# Mutating a minibinder against UPF0102 protein A2Y22_02445

The target is UPF0102 protein A2Y22_02445 from Eubacteriales, or possibly one domain of it: MNKRKIGGEAEEVAAKYLESKGYKIVEKNYNCSFGEIDIIARKDGFFIFIEVKYRRDLSYGYPVEAVTYSKQKVIRKVATLYIKHKNLIFEKNFRFDVVGILGELEFPTISLIENAF

The starting design is a 64-residue minibinder: DMVIIINVKGMSPEQIKANVAFVMEILFGSSSEKFLKYFKLNKDGELVITADKLKKLKKEIKKQ

Structure prediction before any mutation:
Amino acid sequence: MNKRKIGGEAEEVAAKYLESKGYKIVEKNYNCSFGEIDIIARKDGFFIFIEVKYRRDLSYGYPVEAVTYSKQKVIRKVATLYIKHKNLIFEKNFRFDVVGILGELEFPTISLIENAF
Amino acid sequence: DMVIIINVKGMSPEQIKANVAFVMEILFGSSSEKFLKYFKLNKDGELVITADKLKKLKKEIKKQ
Repeated sequence: MNKRKIGGEAEEVAAKYLESKGYKIVEKNYNCSFGEIDIIARKDGFFIFIEVKYRRDLSYGYPVEAVTYSKQKVIRKVATLYIKHKNLIFEKNFRFDVVGILGELEFPTISLIENAF
Repeated sequence: DMVIIINVKGMSPEQIKANVAFVMEILFGSSSEKFLKYFKLNKDGELVITADKLKKLKKEIKKQ
């Protein structure tokens, strides 16, 4: 199965889950020369940047990339550029969340980590 | 503060353990079901962790 197609499907699953939790999706797949942000949303007065992590295999020993400090720095940089580009400097509350999706996308299990970094 | 929410409604015990391990791997690079003990099940079918328990969890991970 094509990894990009699976990644897009996982992000759609995450977006629907987030909407069910009261998130209002602002944008998906924001890209710039420094990196990308999977989902951008609003909830409870926060402007939220969201990383989606997906693994199909239920084996808890199967590797998945952690959101390392290096990855966090990239996401923060891209978010800062997004904020400047969209004139959001007056927003007071920004947050970084992670959505974890495990299993088959037709019946996934979903975890939400608010303020992950 | 970080908040971790794992929806376990309708899951088998094996699926629950796998999800906890997955979340630990995402956050800390340390895949283990032993961290399940730090979580409590709420009335909405979600595993959640208190701020105090999360601090203890992070301290335990650093010992590894």

The site centers on the target's strands. The binder's first strand pairs with target Ile110 to Glu114, while its first helix lies across target Lys53 to Arg55, Gly100 to Leu102 and the loop around Val64. From the third strand, binder Glu46 reaches Lys21 on a target helix.

All structures and outcomes here are computed, and none is a laboratory measurement. Each candidate is made from the best design so far and compared with it. Mutations always refer to binder residues.

1. Ala18 to Leu is predicted to weaken binding. In the first helix, alanine only grazes target Arg55, Leu58 and Leu102. With leucine the binder has no reliable placement, perhaps because the larger side chain lacks room. Ala18 stays.

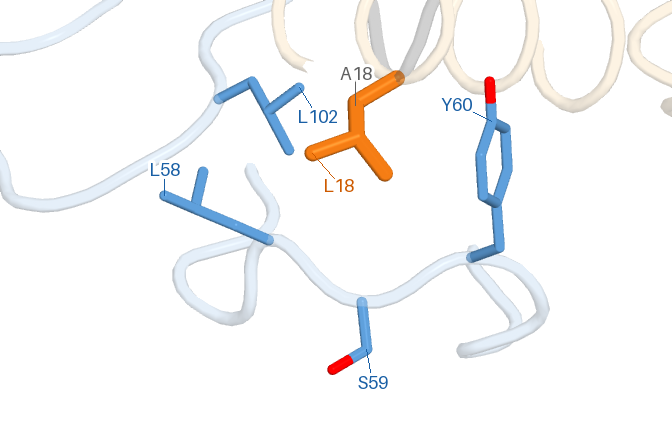
Ala18 to Leu near target Leu58, Tyr60 and Leu102, with the old side chain gray, the new one orange and target residues blue. Throughout, dashed lines are the polar contacts of just the one model drawn; a bond that most other predictions lack is treated as absent in the text.

2. Ile26 to Leu gives a predicted loss. This helix residue packs against target Lys53 and forms a backbone hydrogen bond with target Val67. Leucine is the same size but branches farther from the backbone, and it leaves the binding mode uncertain, which suggests that shape matters here. Isoleucine is retained.

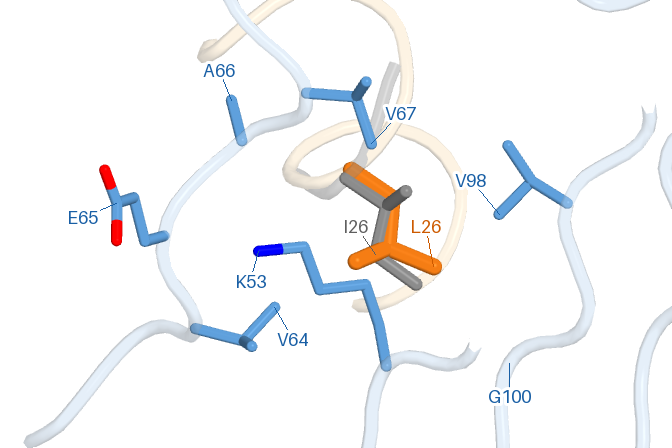
Ile26 to Leu among target Lys53, Val64, Val67 and Val98.

3. Asn19 to Phe leaves predicted binding about the same and is not kept. In the helix, the ring trades a hydrogen bond to target Thr109 for packing on Leu102 and Thr109 to Ser111. Meanwhile binder Glu25 loses its salt bridge to target Arg55, its packing on Pro63 and its hydrogen bond to Val64. These changes may offset each other.

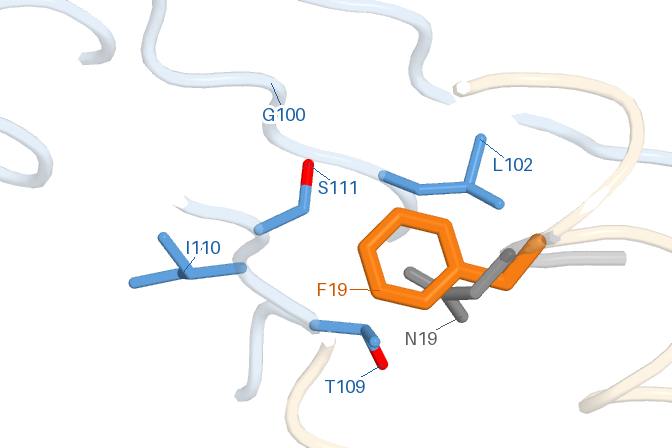
Asn19 to Phe beside target Leu102, Thr109, Ile110 and Ser111.

4. Met2 to Arg makes little predicted difference. Methionine, in the N-terminal loop, rests on target Ile113 and Ala116, whereas arginine merely brushes Glu114, Asn115 and Phe117. The hydrophobic contact appears dispensable, but with no gain Met2 remains.

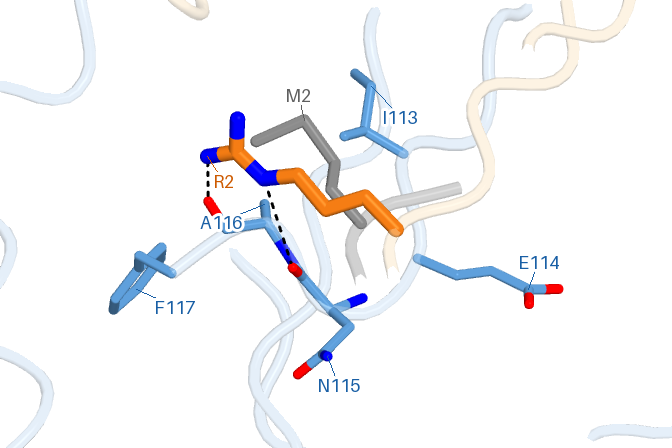
Met2 to Arg alongside target Ile113 to Phe117.

5. Glu33 to Lys is predicted to be neutral and is set aside. This loop position gives up its packing on target Tyr60 and finds no lasting partner, while binder Val3 gains packing on target Glu114. Tolerance of a charge reversal suggests a peripheral role.

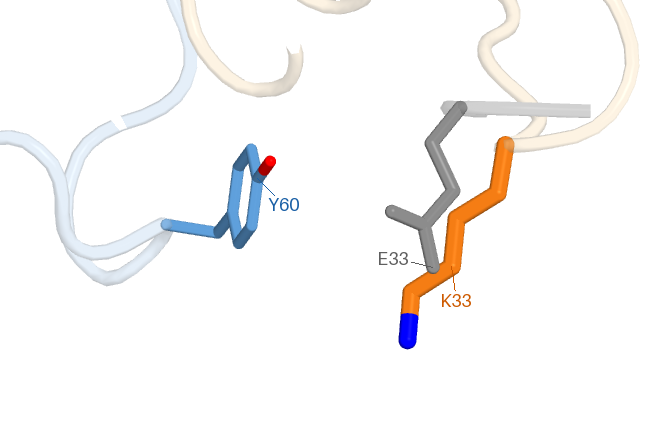
Glu33 to Lys near target Tyr60.

6. Ile5 to Lys brings a predicted loss, so isoleucine stays. Its backbone pairs with target Leu112, and with lysine the complex cannot be modelled with confidence. Isoleucine favors strand structure and suits a nonpolar neighbor, so a flexible, charged replacement may unsettle the pairing.

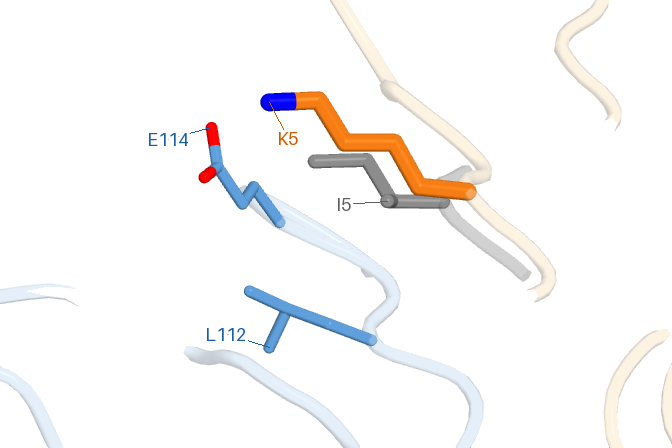
Ile5 to Lys beside target Leu112 and Glu114.

7. Ile26 to Ala is predicted to weaken binding and is discarded. No dependable arrangement emerges to replace the contacts with target Lys53 and Val67. Alanine suits a helix, but its methyl group probably leaves empty the space that isoleucine fills.

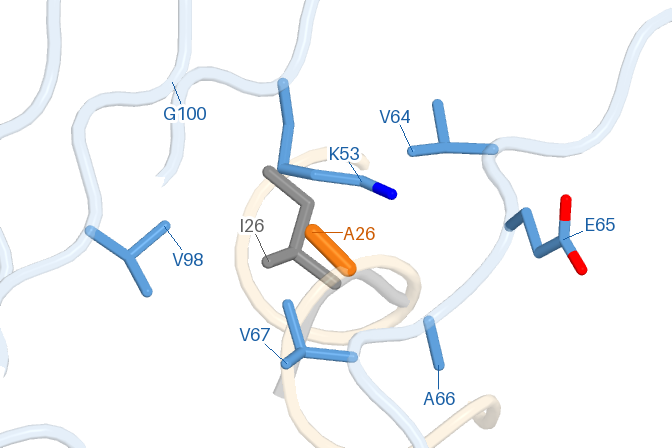
Ile26 to Ala among target Lys53, Val64, Val67 and Val98.

8. Asp1 to Asn yields a predicted gain and becomes the best design so far. The terminal aspartate uses its backbone to hydrogen bond with target Asn115, while asparagine only skims Glu114 and Asn115. The mutation removes a negative charge, but the contacts do not explain the improvement.

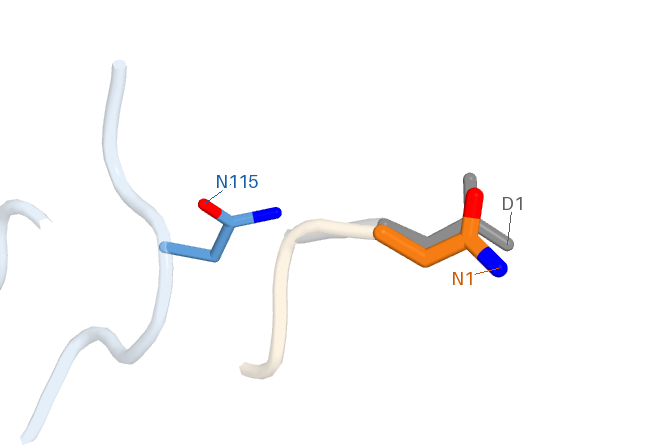
Asp1 to Asn near target Asn115.

9. Glu46 to His causes a large predicted loss. Glutamate forms a salt bridge from the third strand to target Lys21. Histidine, shorter and mostly uncharged, cannot reproduce that pairing, and the binder's position becomes uncertain. The bridge may be an important anchor, and Glu46 is retained.

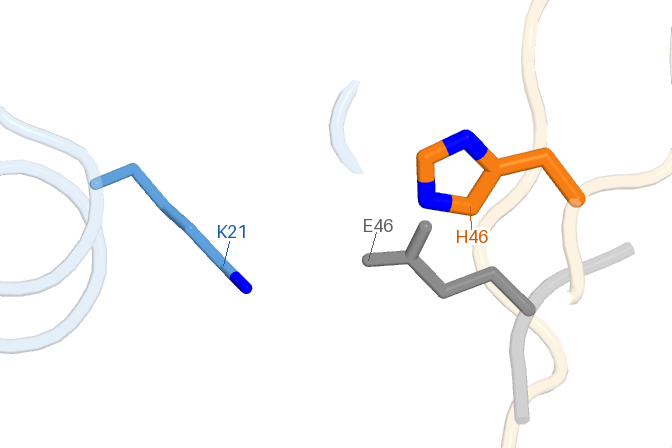
Glu46 to His opposite target Lys21.

10. Asn7 to Asp is predicted to strengthen binding greatly and is carried forward. Both residues make the same backbone hydrogen bond from the first strand to target Ile110. The side chain gains a negative charge with little change in shape, but no new contact accounts for the effect.

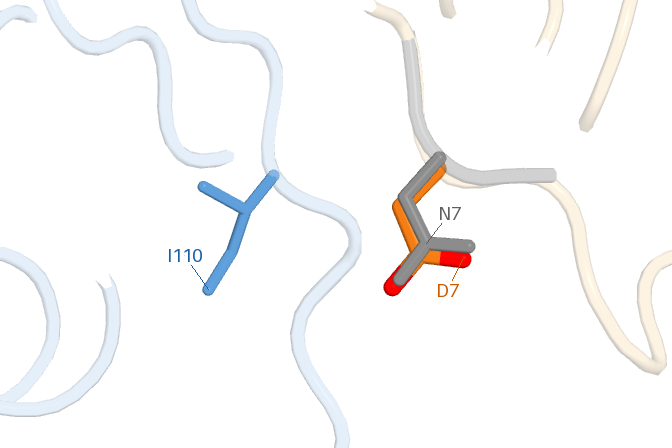
Asn7 to Asp beside target Ile110.

11. Val23 to Asn produces a predicted loss and is dropped. At this stage the helix valine lightly touches target Ser111 and Ile113, and asparagine forms a hydrogen bond to Ser111. Elsewhere, binder Ala21 gains packing on target Tyr60 and binder Val3 loses it on target Glu114. The new bond may not repay the cost of placing a polar amide near Ile113.

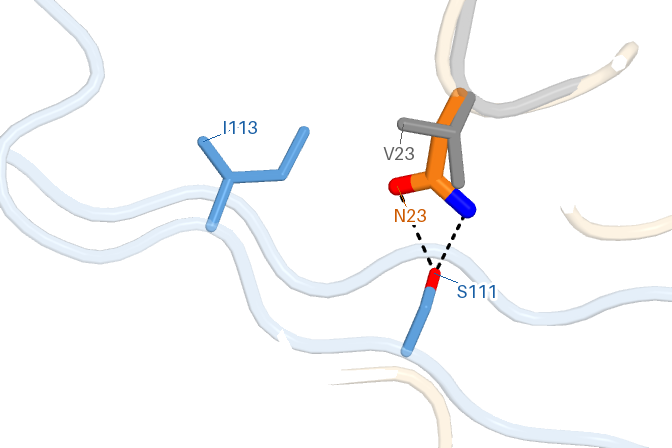
Val23 to Asn near target Ser111 and Ile113.

12. Phe22 to Met leaves the prediction essentially level. From the helix, both side chains pack against target Lys53 to Arg55, Val64 and Gly100 to Leu102, although binder Ile4 loses its packing on target Ile113. A flexible hydrophobic chain seems able to substitute for the ring. Phe22 is kept.

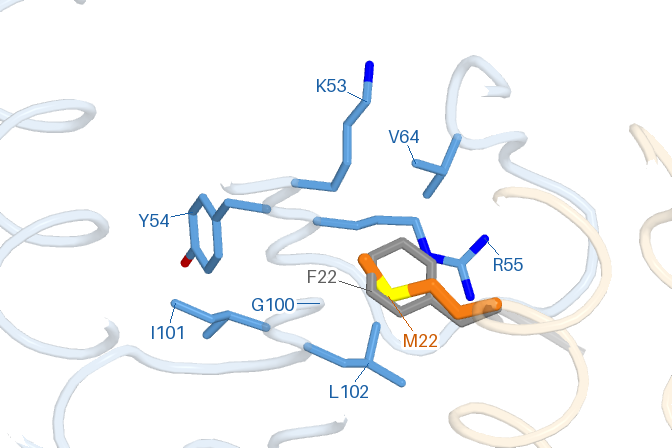
Phe22 to Met among target Lys53 to Arg55, Val64 and Gly100 to Leu102.

13. Met11 to Lys and Ile49 to Ala together give a predicted gain, and both are adopted. In its loop, lysine preserves methionine's packing on target Thr109 and adds a hydrogen bond to the Pro108 backbone. Position 49, in the third strand, has no persistent target contact either way. Binder Asn19 also gains a bond to the target Thr109 backbone, while binder Val3 loses packing on target Glu114. Lysine's reach offers a plausible explanation, but neither mutation is tested alone.

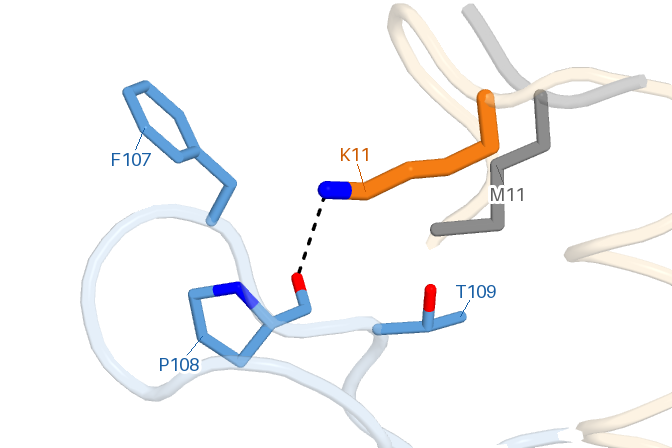
Met11 to Lys beside target Phe107, Pro108 and Thr109.

14. Ile5 to Tyr has no appreciable predicted effect and is not adopted. Tyrosine keeps the backbone pairing and the packing that isoleucine now makes with target Leu112, and also contacts Glu114. Binder Asn19 exchanges its bonds to target Ser111 and the Thr109 backbone for one to the Ile110 backbone. Unlike lysine, tyrosine is uncharged and favors strands, which may explain why it is tolerated.

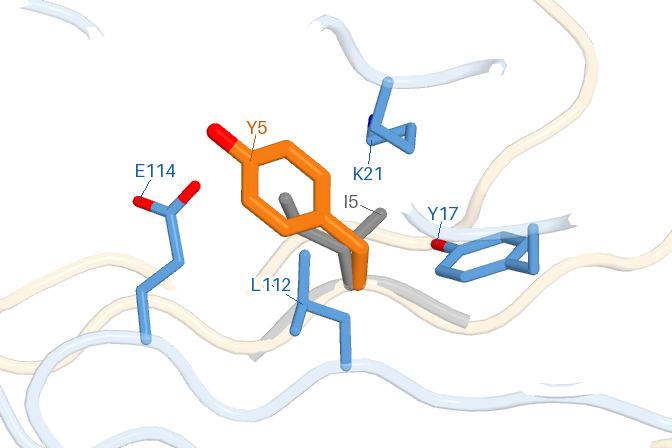
Ile5 to Tyr near target Tyr17, Lys21, Leu112 and Glu114.

15. Ile26 to Thr results in a predicted loss, and isoleucine again stays. The backbone bond to target Val67 survives, but packing on Lys53 disappears, and binder Asn19 switches partners as in candidate 14. Threonine branches like isoleucine but is smaller and polar, so this position seems to need nonpolar bulk as well as shape.

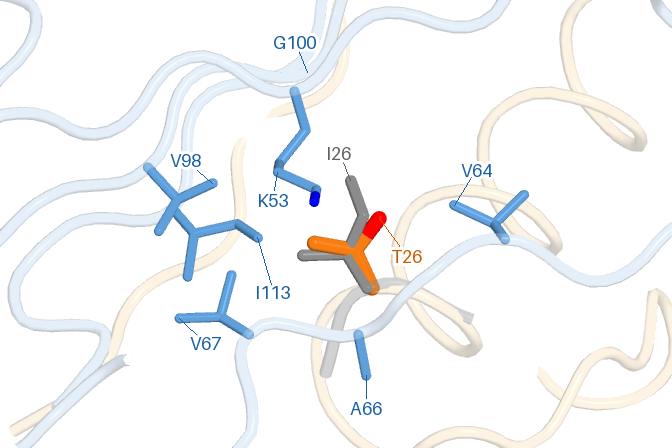
Ile26 to Thr among target Lys53, Val64, Val67 and Val98.

16. Glu25 to Asp leaves predicted binding much as it is. The shorter acid still reaches from the helix to form a salt bridge with target Arg55, and it still packs on Val64 and hydrogen bonds to its backbone. Either length appears adequate, and Glu25 remains.

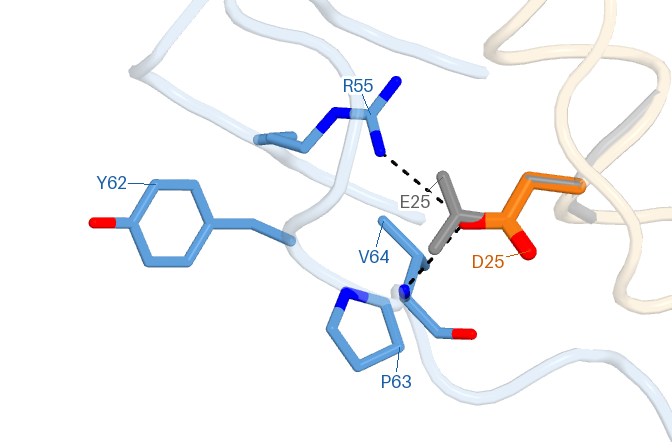
Glu25 to Asp beside target Arg55, Pro63 and Val64.

17. Ile26 to Glu with Glu46 to Lys is predicted to weaken binding sharply, and neither is kept. Glu26 packs on target Lys53 but lacks the backbone bond to Val67. Lys46 replaces the salt bridge with a like charge close to target Lys21. Binder Phe22 also loses packing on target Tyr54 and Val64, and binder Asn19 loses its bond to target Ser111. Charge repulsion and a poorer helix fit could both contribute, but their effects cannot be separated.

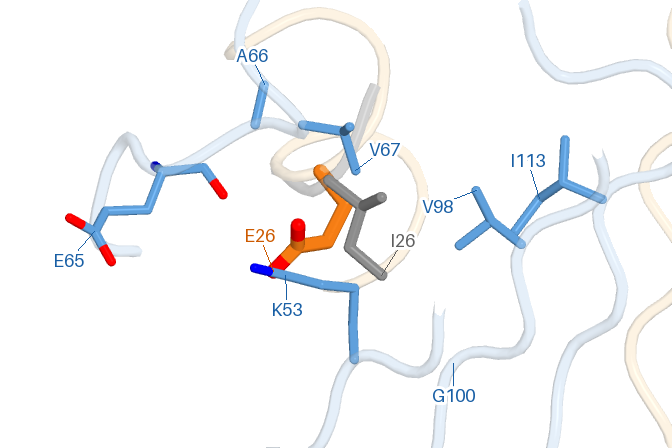
Ile26 to Glu among target Lys53, Val67 and Val98.

18. Asn1 to Lys leads to a predicted loss, so asparagine stays. Both make only glancing contact with target Glu114 and Asn115, and lysine forms no salt bridge. Binder Asn19 rearranges as it does in the neutral candidate 14, so the contacts offer no clear cause.

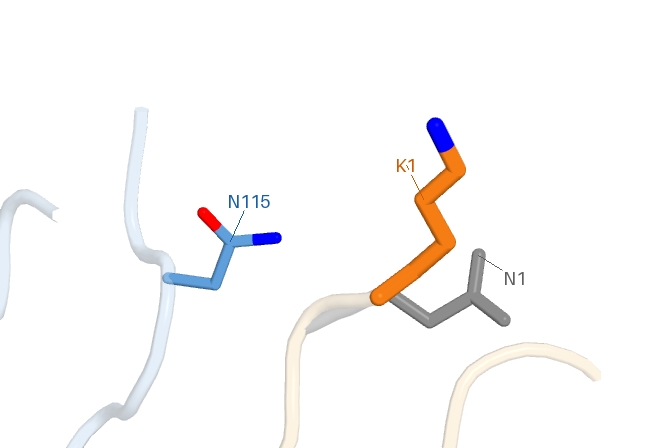
Asn1 to Lys near target Asn115.

19. Asn19 to Ala is predicted to strengthen binding and is adopted. Alanine keeps the packing on target Thr109 but gives up hydrogen bonds to its backbone and to Ser111. Binder Lys11 gains a bond to the target Phe107 backbone. Since phenylalanine is also tolerated here, asparagine's bonds appear expendable. Alanine may help by favoring the helix and letting the nearby loop settle.

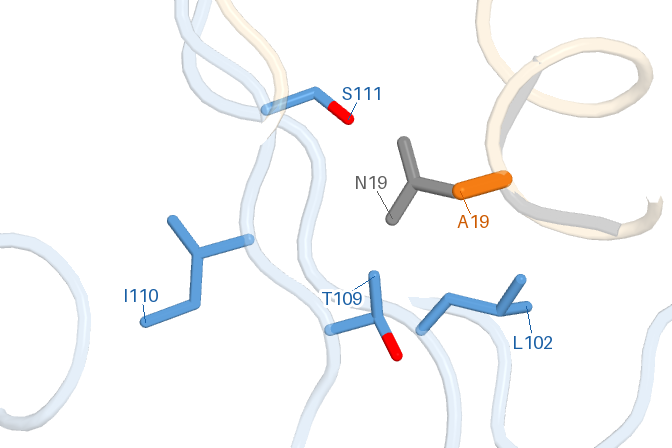
Asn19 to Ala beside target Leu102, Thr109, Ile110 and Ser111.

Candidate 19 is the best design overall, with a confidently modelled interface and a large predicted gain over the start. It carries Asp1 to Asn, Asn7 to Asp, Met11 to Lys, Asn19 to Ala and Ile49 to Ala.

The final sequence is: NMVIIIDVKGKSPEQIKAAVAFVMEILFGSSSEKFLKYFKLNKDGELVATADKLKKLKKEIKKQ

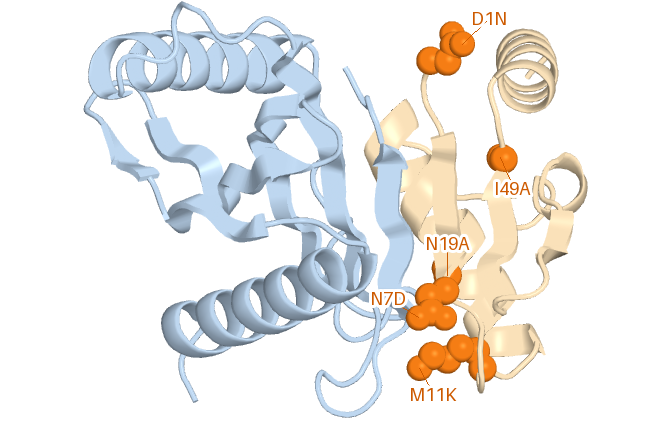
The whole final complex, with the target pale blue, the binder pale orange and the side chains that differ from the start as orange spheres.

Against this target, the predictions favor a binder strand whose positions 3, 5 and 7 pair with the backbone of target Glu114, Leu112 and Ile110. Position 5 suits isoleucine or tyrosine, and position 7 strongly prefers aspartate to asparagine. Asparagine is the best residue tried at position 1. Lysine at 11 reaches the target backbone at Phe107 and Pro108, although its predicted benefit is shared with Ala49.

Along the binder helix, the predictions favor alanine at 18 and 19, a large hydrophobic residue at 22, valine at 23 near target Ile113, and isoleucine at 26 against target Lys53. Either acid serves at 25 opposite target Arg55, and glutamate is favored at 46 opposite target Lys21. They argue against lysine at 1 or 5, leucine at 18, a polar amide at 23, changing the size or branching of Ile26, and giving up the negative charge at 46.